# Mutating a nanobody against ribosomal protein L7/L12 from Allokutzneria

Target sequence: MKIVPEGCDEFDVILLDAPGPRTPTLRIIREVTGWSIAEAREKIDNTPVLLLEATRKWRADQLKRRLADVGAKAEVRASE

Starting nanobody, numbered sequentially: EVQLVESGGGLVQAGGSLRLSCAASGRTNIIKAMGWFRQAPGKERTFVARISWLSGVTYYADSVKGRFTISRDNAKNTVYLQMNSLKPEDTAIYYCAAKGILVGGGTYDYWGQGTQVTVSS

Folding the sequences together gives this model.
């Protein structure tokens, strides 16, 4: 039997803006989404866009920090 | 803004099938989920089905489980509702709805004009 963790709150990560260098931002986004380079480029040009849905808080926060380190702005929101 | 246009409604005999479509246009990058609601005459609008845009996870109202299937074609920004084994109680106006990625809570921000489904005995 699998134990359901306490605090099964889930979070979304939304890319709000990516004004910084494209290559590092694309690399991070493709790593977490699995998108092709072409799809990731289109998404960066059409913010806001959902990057992760219903993930753990620590993973959402980590992605937000990684994006901030390369000049991209993201928001972590409770998933619904 | 996002615009939603439903199609595929009509008259069908009990036991029959219909497929509804909902095409989204405009700022479709902000869509998190799309779904179907229905409203019978004199009744409140009720949830039917939804599909998450990114993950494809589906949810159904108990009254339609096993009979209705929601699906999506992200390339066409379109969702479908396949309705099988239709019953007279499924008679309603069916509304497509979309939830935006920046909206909190369980609210749906965008609504179509609706398409009539009538199931005769």
């Amino acid at each position: 039997m699998k134990i359901v963790p306490e605090g099964c709150d889930e979070f979304d990560v939304i890319l709000l803006d990516a004004p910084g260098p494209r290559t590092p931002t694309l690399r991070i986004i493709r790593e977490v989404t699995g998108w092709s380079i072409a799809e990731a480029r289109e998404k960066i040009d059409n913010t806001p866009v959902l990057l992760l849905e219903a993930t753990r808080k620590w993973r959402a926060d980590q992605l937000k920090r990684r994006l901030a380190d390369v000049g991209a702005k993201a928001e972590v929101r409770a998933s619904e | 803004e996002v615009q939603l246009v439903e199609s595929g409604g009509g008259l069908v005999q009990a036991g029959g099938s219909l497929r509804l479509s909902c095409a989204a246009s405009g700022r479709t990058n902000i869509i998190k989920a799309m779904g179907w609601f229905r409203q019978a005459p004199g009744k409140e609008r009720t949830f039917v089905a939804r599909i998450s845009w990114l993950s494809g996870v589906t949810y159904y109202a108990d009254s339609v489980k096993g009979r209705f299937t929601i699906s999506r074609d992200n390339a066409k920004n379109t969702v479908y509702l396949q309705m099988n084994s239709l019953k007279p109680e499924d008679t309603a106006i069916y509304y497509c709805a979309a939830k935006g990625i920046l909206v909190g809570g369980g609210t749906y921000d965008y609504w179509g004009q609706g398409t009539q489904v009538t199931v005769s005995s």

All structures and outcomes described here were predicted computationally, and none was measured.

## 1. Positions 101 and 104

Mutating I to V at position 101 and G to A at position 104 impaired predicted binding. In the binder's CDR3, I101 had rested against target I14, P48, V49 and L50, while G104 only grazed target R77. The variant could not be placed reliably. Valine may have underfilled the hydrophobic patch, although the alanine could also have contributed.

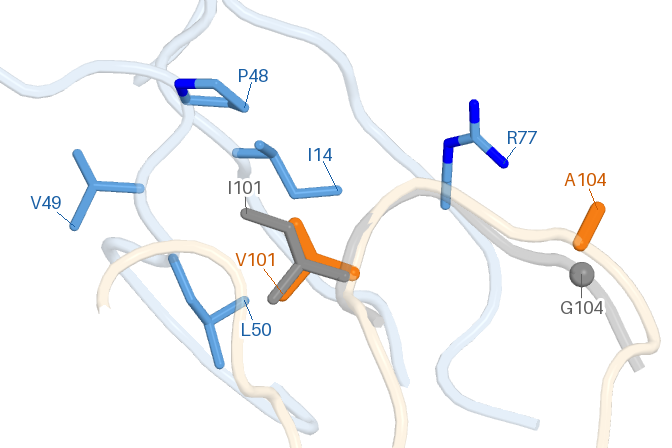
Mutations at 101 and 104 near target I14, P48 and R77, with old side chains gray, new ones orange and target residues blue. Only one of the repeated predictions is pictured each time, with dashes for its possible hydrogen bonds; the text follows the consensus of the predictions, so the two can differ.

## 2. Positions 54 and 102

With L to V at position 54 and L to I at position 102, the interface was predicted to bind far worse. Binder L54, in CDR2, had contacted target L50 and L52, and L102 had covered target I14 and P48. No dependable pose emerged. Both replacements branch close to the backbone, so shape may have mattered as well as hydrophobicity.

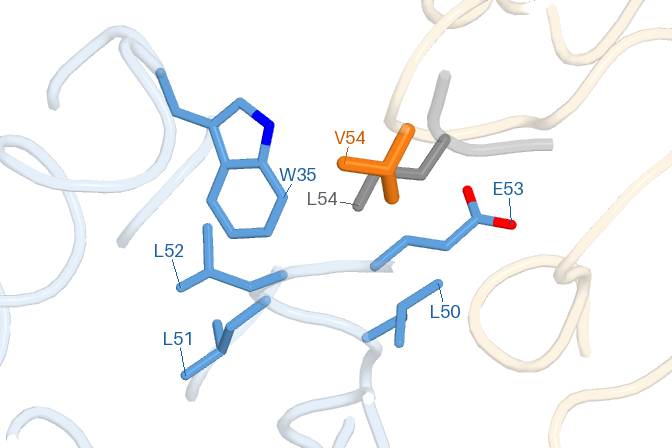
L to V at 54 near target W35, L50 and L52.

## 3. Positions 30, 101, 102 and 106

On this prediction, I to V at position 30, I to R at 101, L to I at 102 and G to M at 106 would make binding much weaker. Binder I30, I101 and L102 had all met target P48, and the variant's placement was uncertain. A charged arginine on this nonpolar surface was a plausible cause, though not isolated.

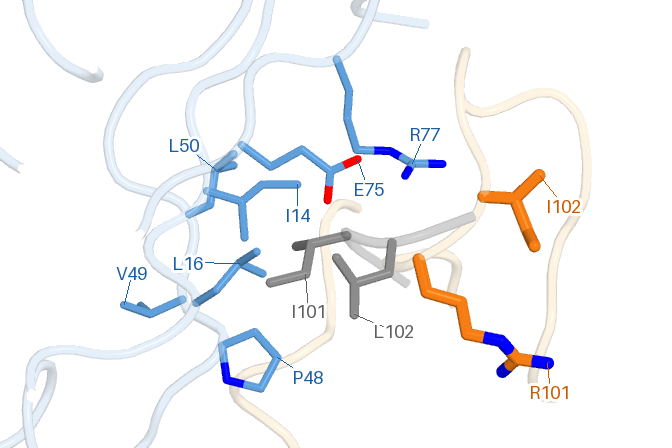
Mutations at 101 and 102 near target I14 and P48, overlaid on the parent's pose.

## 4. Positions 32, 50, 102 and 105

With K to H at position 32, R to V at 50, L to R at 102 and G to A at 105, the variant likely ranked far below the parent sequence as a binder. Its pose was unresolved. Binder K32, in CDR1, had formed a salt bridge with target D12, which a shorter, mostly neutral histidine would struggle to keep. Arginine at 102 also put charge where leucine had packed.

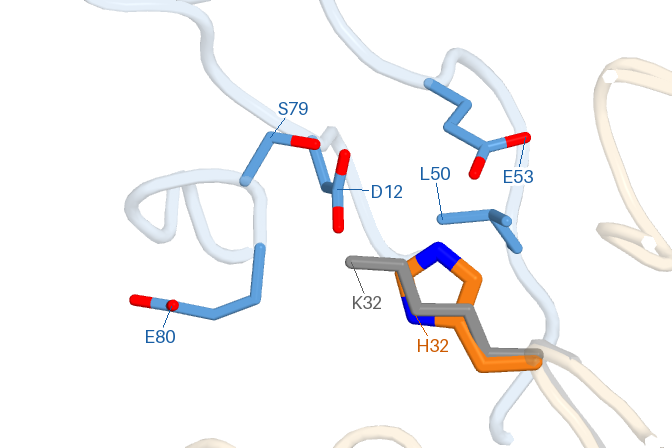
K to H at 32 near target D12 and E53, overlaid on the parent's pose.

## 5. Position 27

The predicted interaction suffered with R to Y at position 27. Binder R27 had merely brushed target P48, yet the variant had no reliable pose. So marginal a contact did not explain the result.

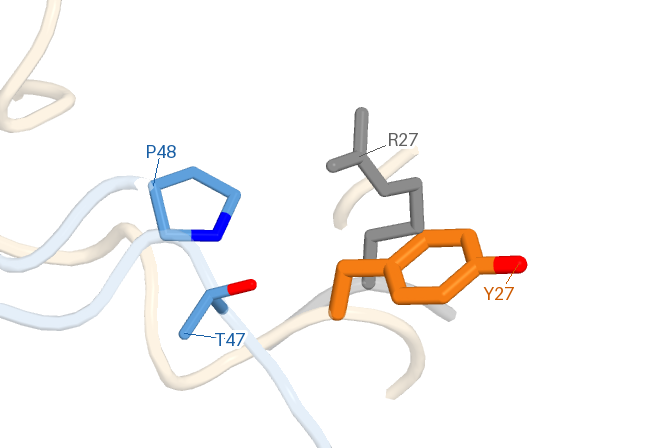
R to Y at 27 near target T47 and P48.

## 6. Positions 27, 30, 102 and 105

In the presence of R to H at position 27, I to W at 30, L to Y at 102 and G to N at 105, modelled binding appeared diminished. The arrangement of the complex was uncertain. Tryptophan and tyrosine replaced two aliphatic residues lying against target P48, and tryptophan's bulk or tyrosine's hydroxyl may have fitted poorly.

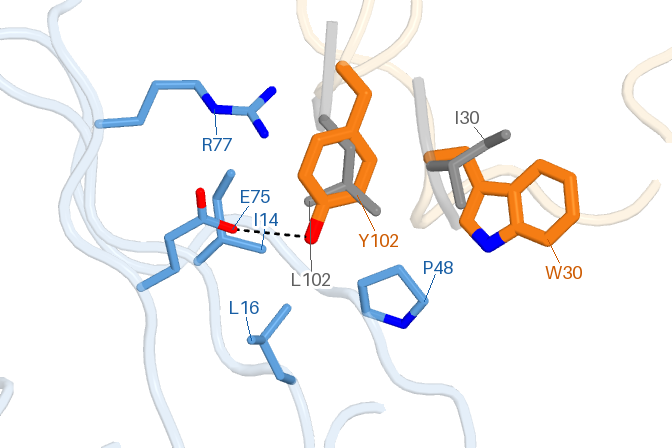
Mutations at 30 and 102 near target I14, L16 and P48.

## 7. Positions 30 and 102

Mutating I to L at position 30 and L to F at position 102 improved predicted binding, and this variant became the parent sequence. Binder L30 still met target P48. F102 kept leucine's contacts with target I14 and P48 and its backbone hydrogen bond to R77, while adding packing against L16 and R77. Binder K32 also gained a hydrogen bond to the backbone of target S79. The ring's wider coverage offered a likely explanation, although neither mutation was tested alone.

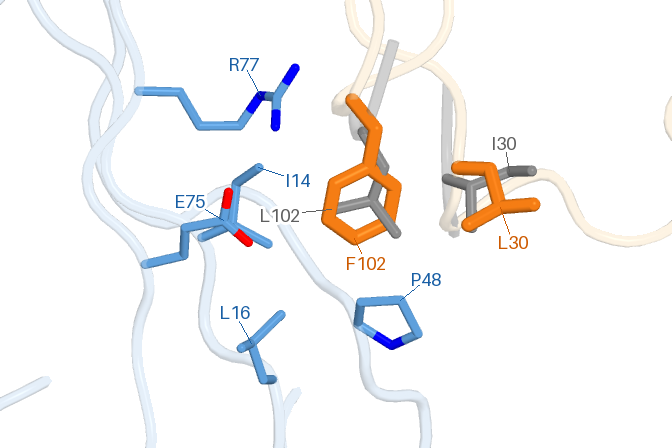
Mutations at 30 and 102 near target I14, L16, P48 and R77.

## 8. Position 32

With K to L at position 32, the interface was predicted to bind far worse. The lysine had paired with target D12, lain against E53 and bonded to the S79 backbone. Leucine offers neither charge nor a side-chain hydrogen bond, and no convincing pose remained. This single mutation suggested that K32 anchored the binder to an acidic patch.

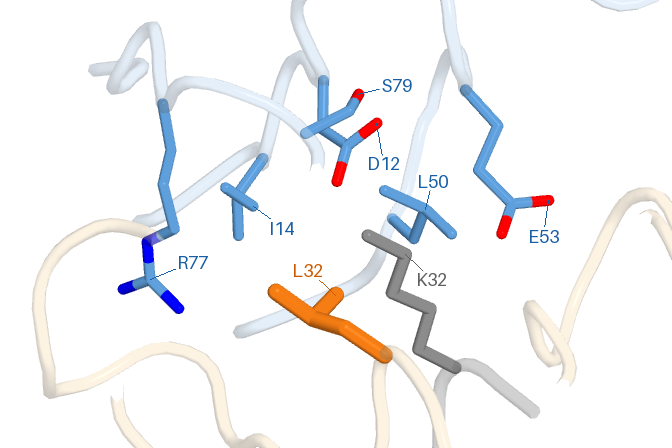
K to L at 32 near target D12, E53 and S79.

## 9. Position 54

On this prediction, L to F at position 54 would make binding much weaker. Leucine had contacted target L50 and L52, whereas phenylalanine kept L50 but exchanged L52 for L51 and E53. The ring apparently could not settle where leucine had fitted.

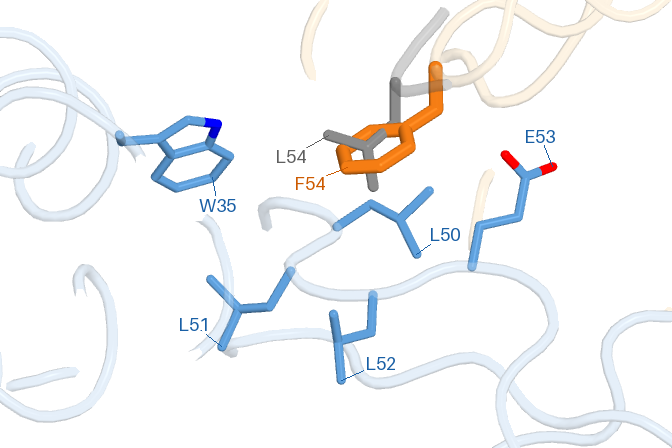
L to F at 54 near target L50, L51, L52 and E53.

## 10. Positions 32, 52, 101 and 105

With K to R at position 32, S to G at 52, I to E at 101 and G to T at 105, the variant likely ranked far below the parent sequence as a binder. It could not be positioned with confidence. Arginine preserved the charge at 32, but glycine removed the hydroxyl bonded to target E53, and glutamate brought charge to the hydrophobic patch. Threonine may also have disturbed the backbone hydrogen bond that binder G105 now made with target E80.

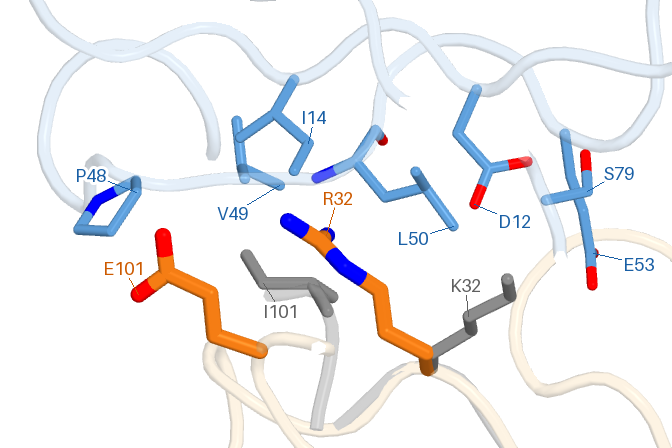
Mutations at 32 and 101 near target D12, I14 and V49, overlaid on the parent's pose.

## 11. Positions 29 and 32

The predicted interaction suffered greatly with N to V at position 29 and K to Y at position 32. Binder N29 had hydrogen-bonded to the backbone of target N46 and P48. Valine's side chain cannot do this, nor can tyrosine form the salt bridge to target D12. Either loss might account for the unresolved pose.

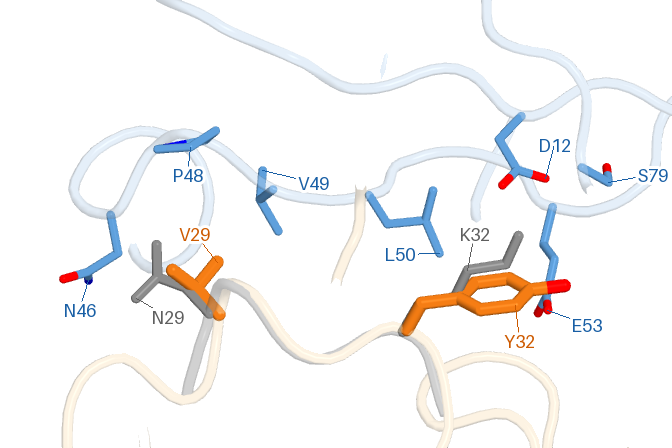
Mutations at 29 and 32 near target D12, N46 and P48, overlaid on the parent's pose.

## 12. Positions 32, 52, 99 and 102

In the presence of K to N at position 32, S to T at 52, K to R at 99 and F to I at 102, modelled binding appeared sharply diminished. No trustworthy pose was found. Binder K99 had been peripheral, so the likelier causes included losing the charge facing target D12 and the ring that reached target L16.

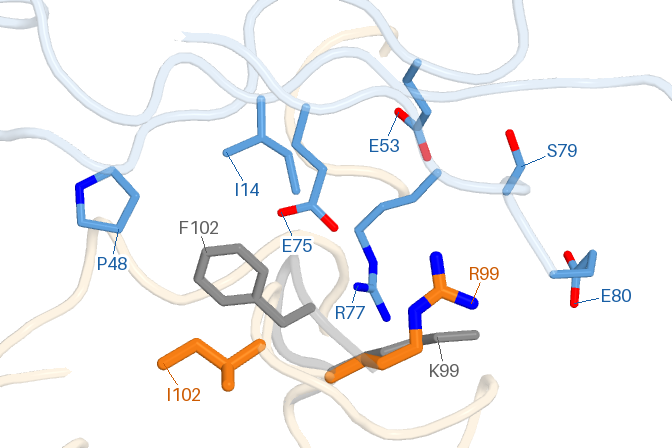
Mutations at 99 and 102 near target I14, R77 and E80, overlaid on the parent's pose.

## 13. Position 103

Mutating V to S at position 103 improved predicted binding and was carried forward. Both residues only skimmed target R77, so the contacts did not explain the gain. A small polar side chain may simply have suited this edge of CDR3.

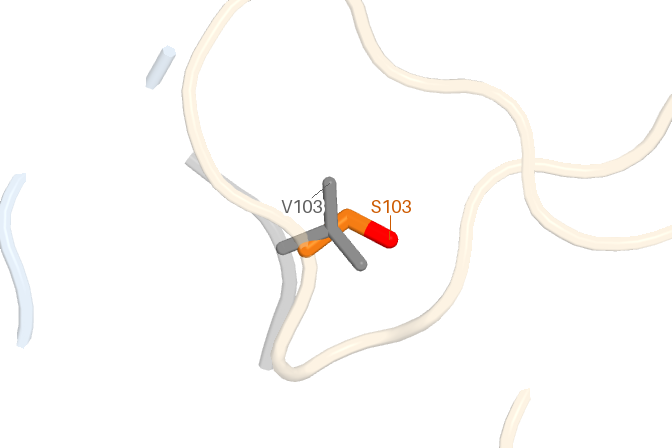
V to S at 103, with no target residue close enough to draw.

## 14. Positions 29, 30, 102 and 103

With N to D at position 29, L to M at 30, F to M at 102 and S to D at 103, the interface was predicted to bind far worse. The binding geometry was uncertain. Aspartate lacks the amide with which binder N29 could donate hydrogen bonds to the target backbone, and flexible methionines may have covered target P48 less well.

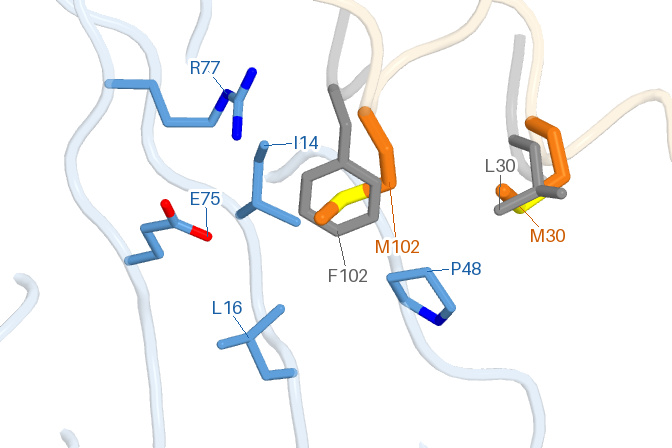
Mutations at 30 and 102 near target I14, L16 and P48.

## 15. Positions 34, 55, 104 and 106

On this prediction, M to I at position 34, S to T at 55, G to R at 104 and G to D at 106 would make binding stronger, and all four entered the parent sequence. Binder T55 packed against target E53, which serine had only grazed in the parent. R104 lay against target E80, though near the like charge of R77. Positions 34 and 106 made no persistent target contact before or after. The added packing may have helped, but no mutation could be credited individually.

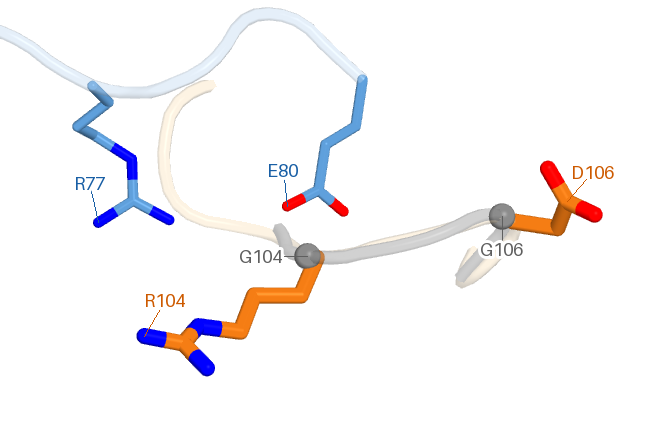
Mutations at 104 and 106 near target R77 and E80.

## 16. Positions 52 and 104

With S to G at position 52 and R to Y at position 104, the variant likely ranked below the parent sequence as a binder. Glycine lost the hydrogen bond to target E53. Tyrosine removed the like-charge pairing and packed against target R77, but gave up E80. These losses may have outweighed any relief of repulsion.

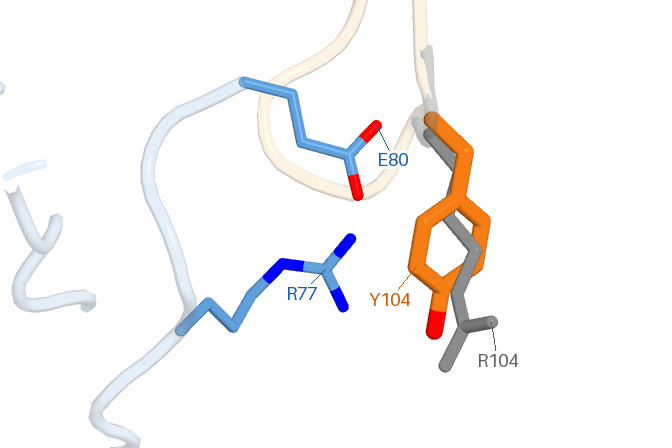
R to Y at 104 near target R77 and E80.

## What the predictions favor

The best design was variant 15: EVQLVESGGGLVQAGGSLRLSCAASGRTNLIKAIGWFRQAPGKERTFVARISWLTGVTYYADSVKGRFTISRDNAKNTVYLQMNSLKPEDTAIYYCAAKGIFSRGDTYDYWGQGTQVTVSS

It carried L30, I34, T55, F102, S103, R104 and D106, had a confidently modelled interface, and was predicted to bind far better than the starting nanobody.

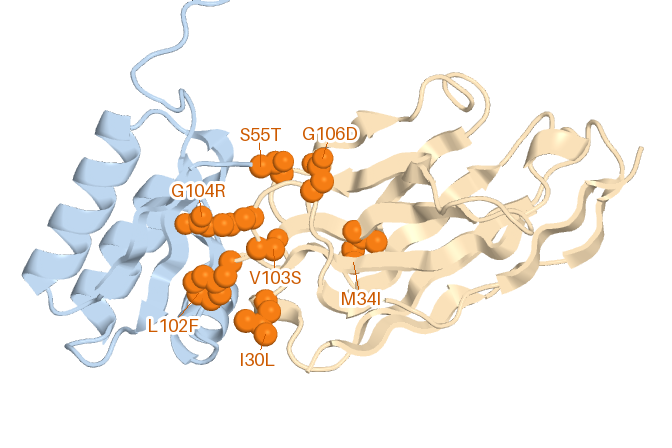
The final complex, with the target pale blue, the binder pale orange and mutated side chains as orange spheres.

The predictions favored a hydrophobic center of binder L30, I101 and F102 around target P48, with the latter two covering I14 and the ring reaching L16 and R77. Leucine at 54 suited a second patch formed by target W35, L50 and L52. Around these, the favored polar contacts were lysine at 32 for target D12, asparagine at 29 for the N46 and P48 backbone, and serine at 52 for E53. Serine was preferred to valine at 103, while T55 and R104 were supported only as part of a group.

Single mutations argued against leucine at 32, phenylalanine at 54 and tyrosine at 27. Combined mutations argued, less conclusively, against any other replacement of K32, charge at 101 or 102, isoleucine at 102, and loss of the hydrogen-bonding side chains at 29 and 52.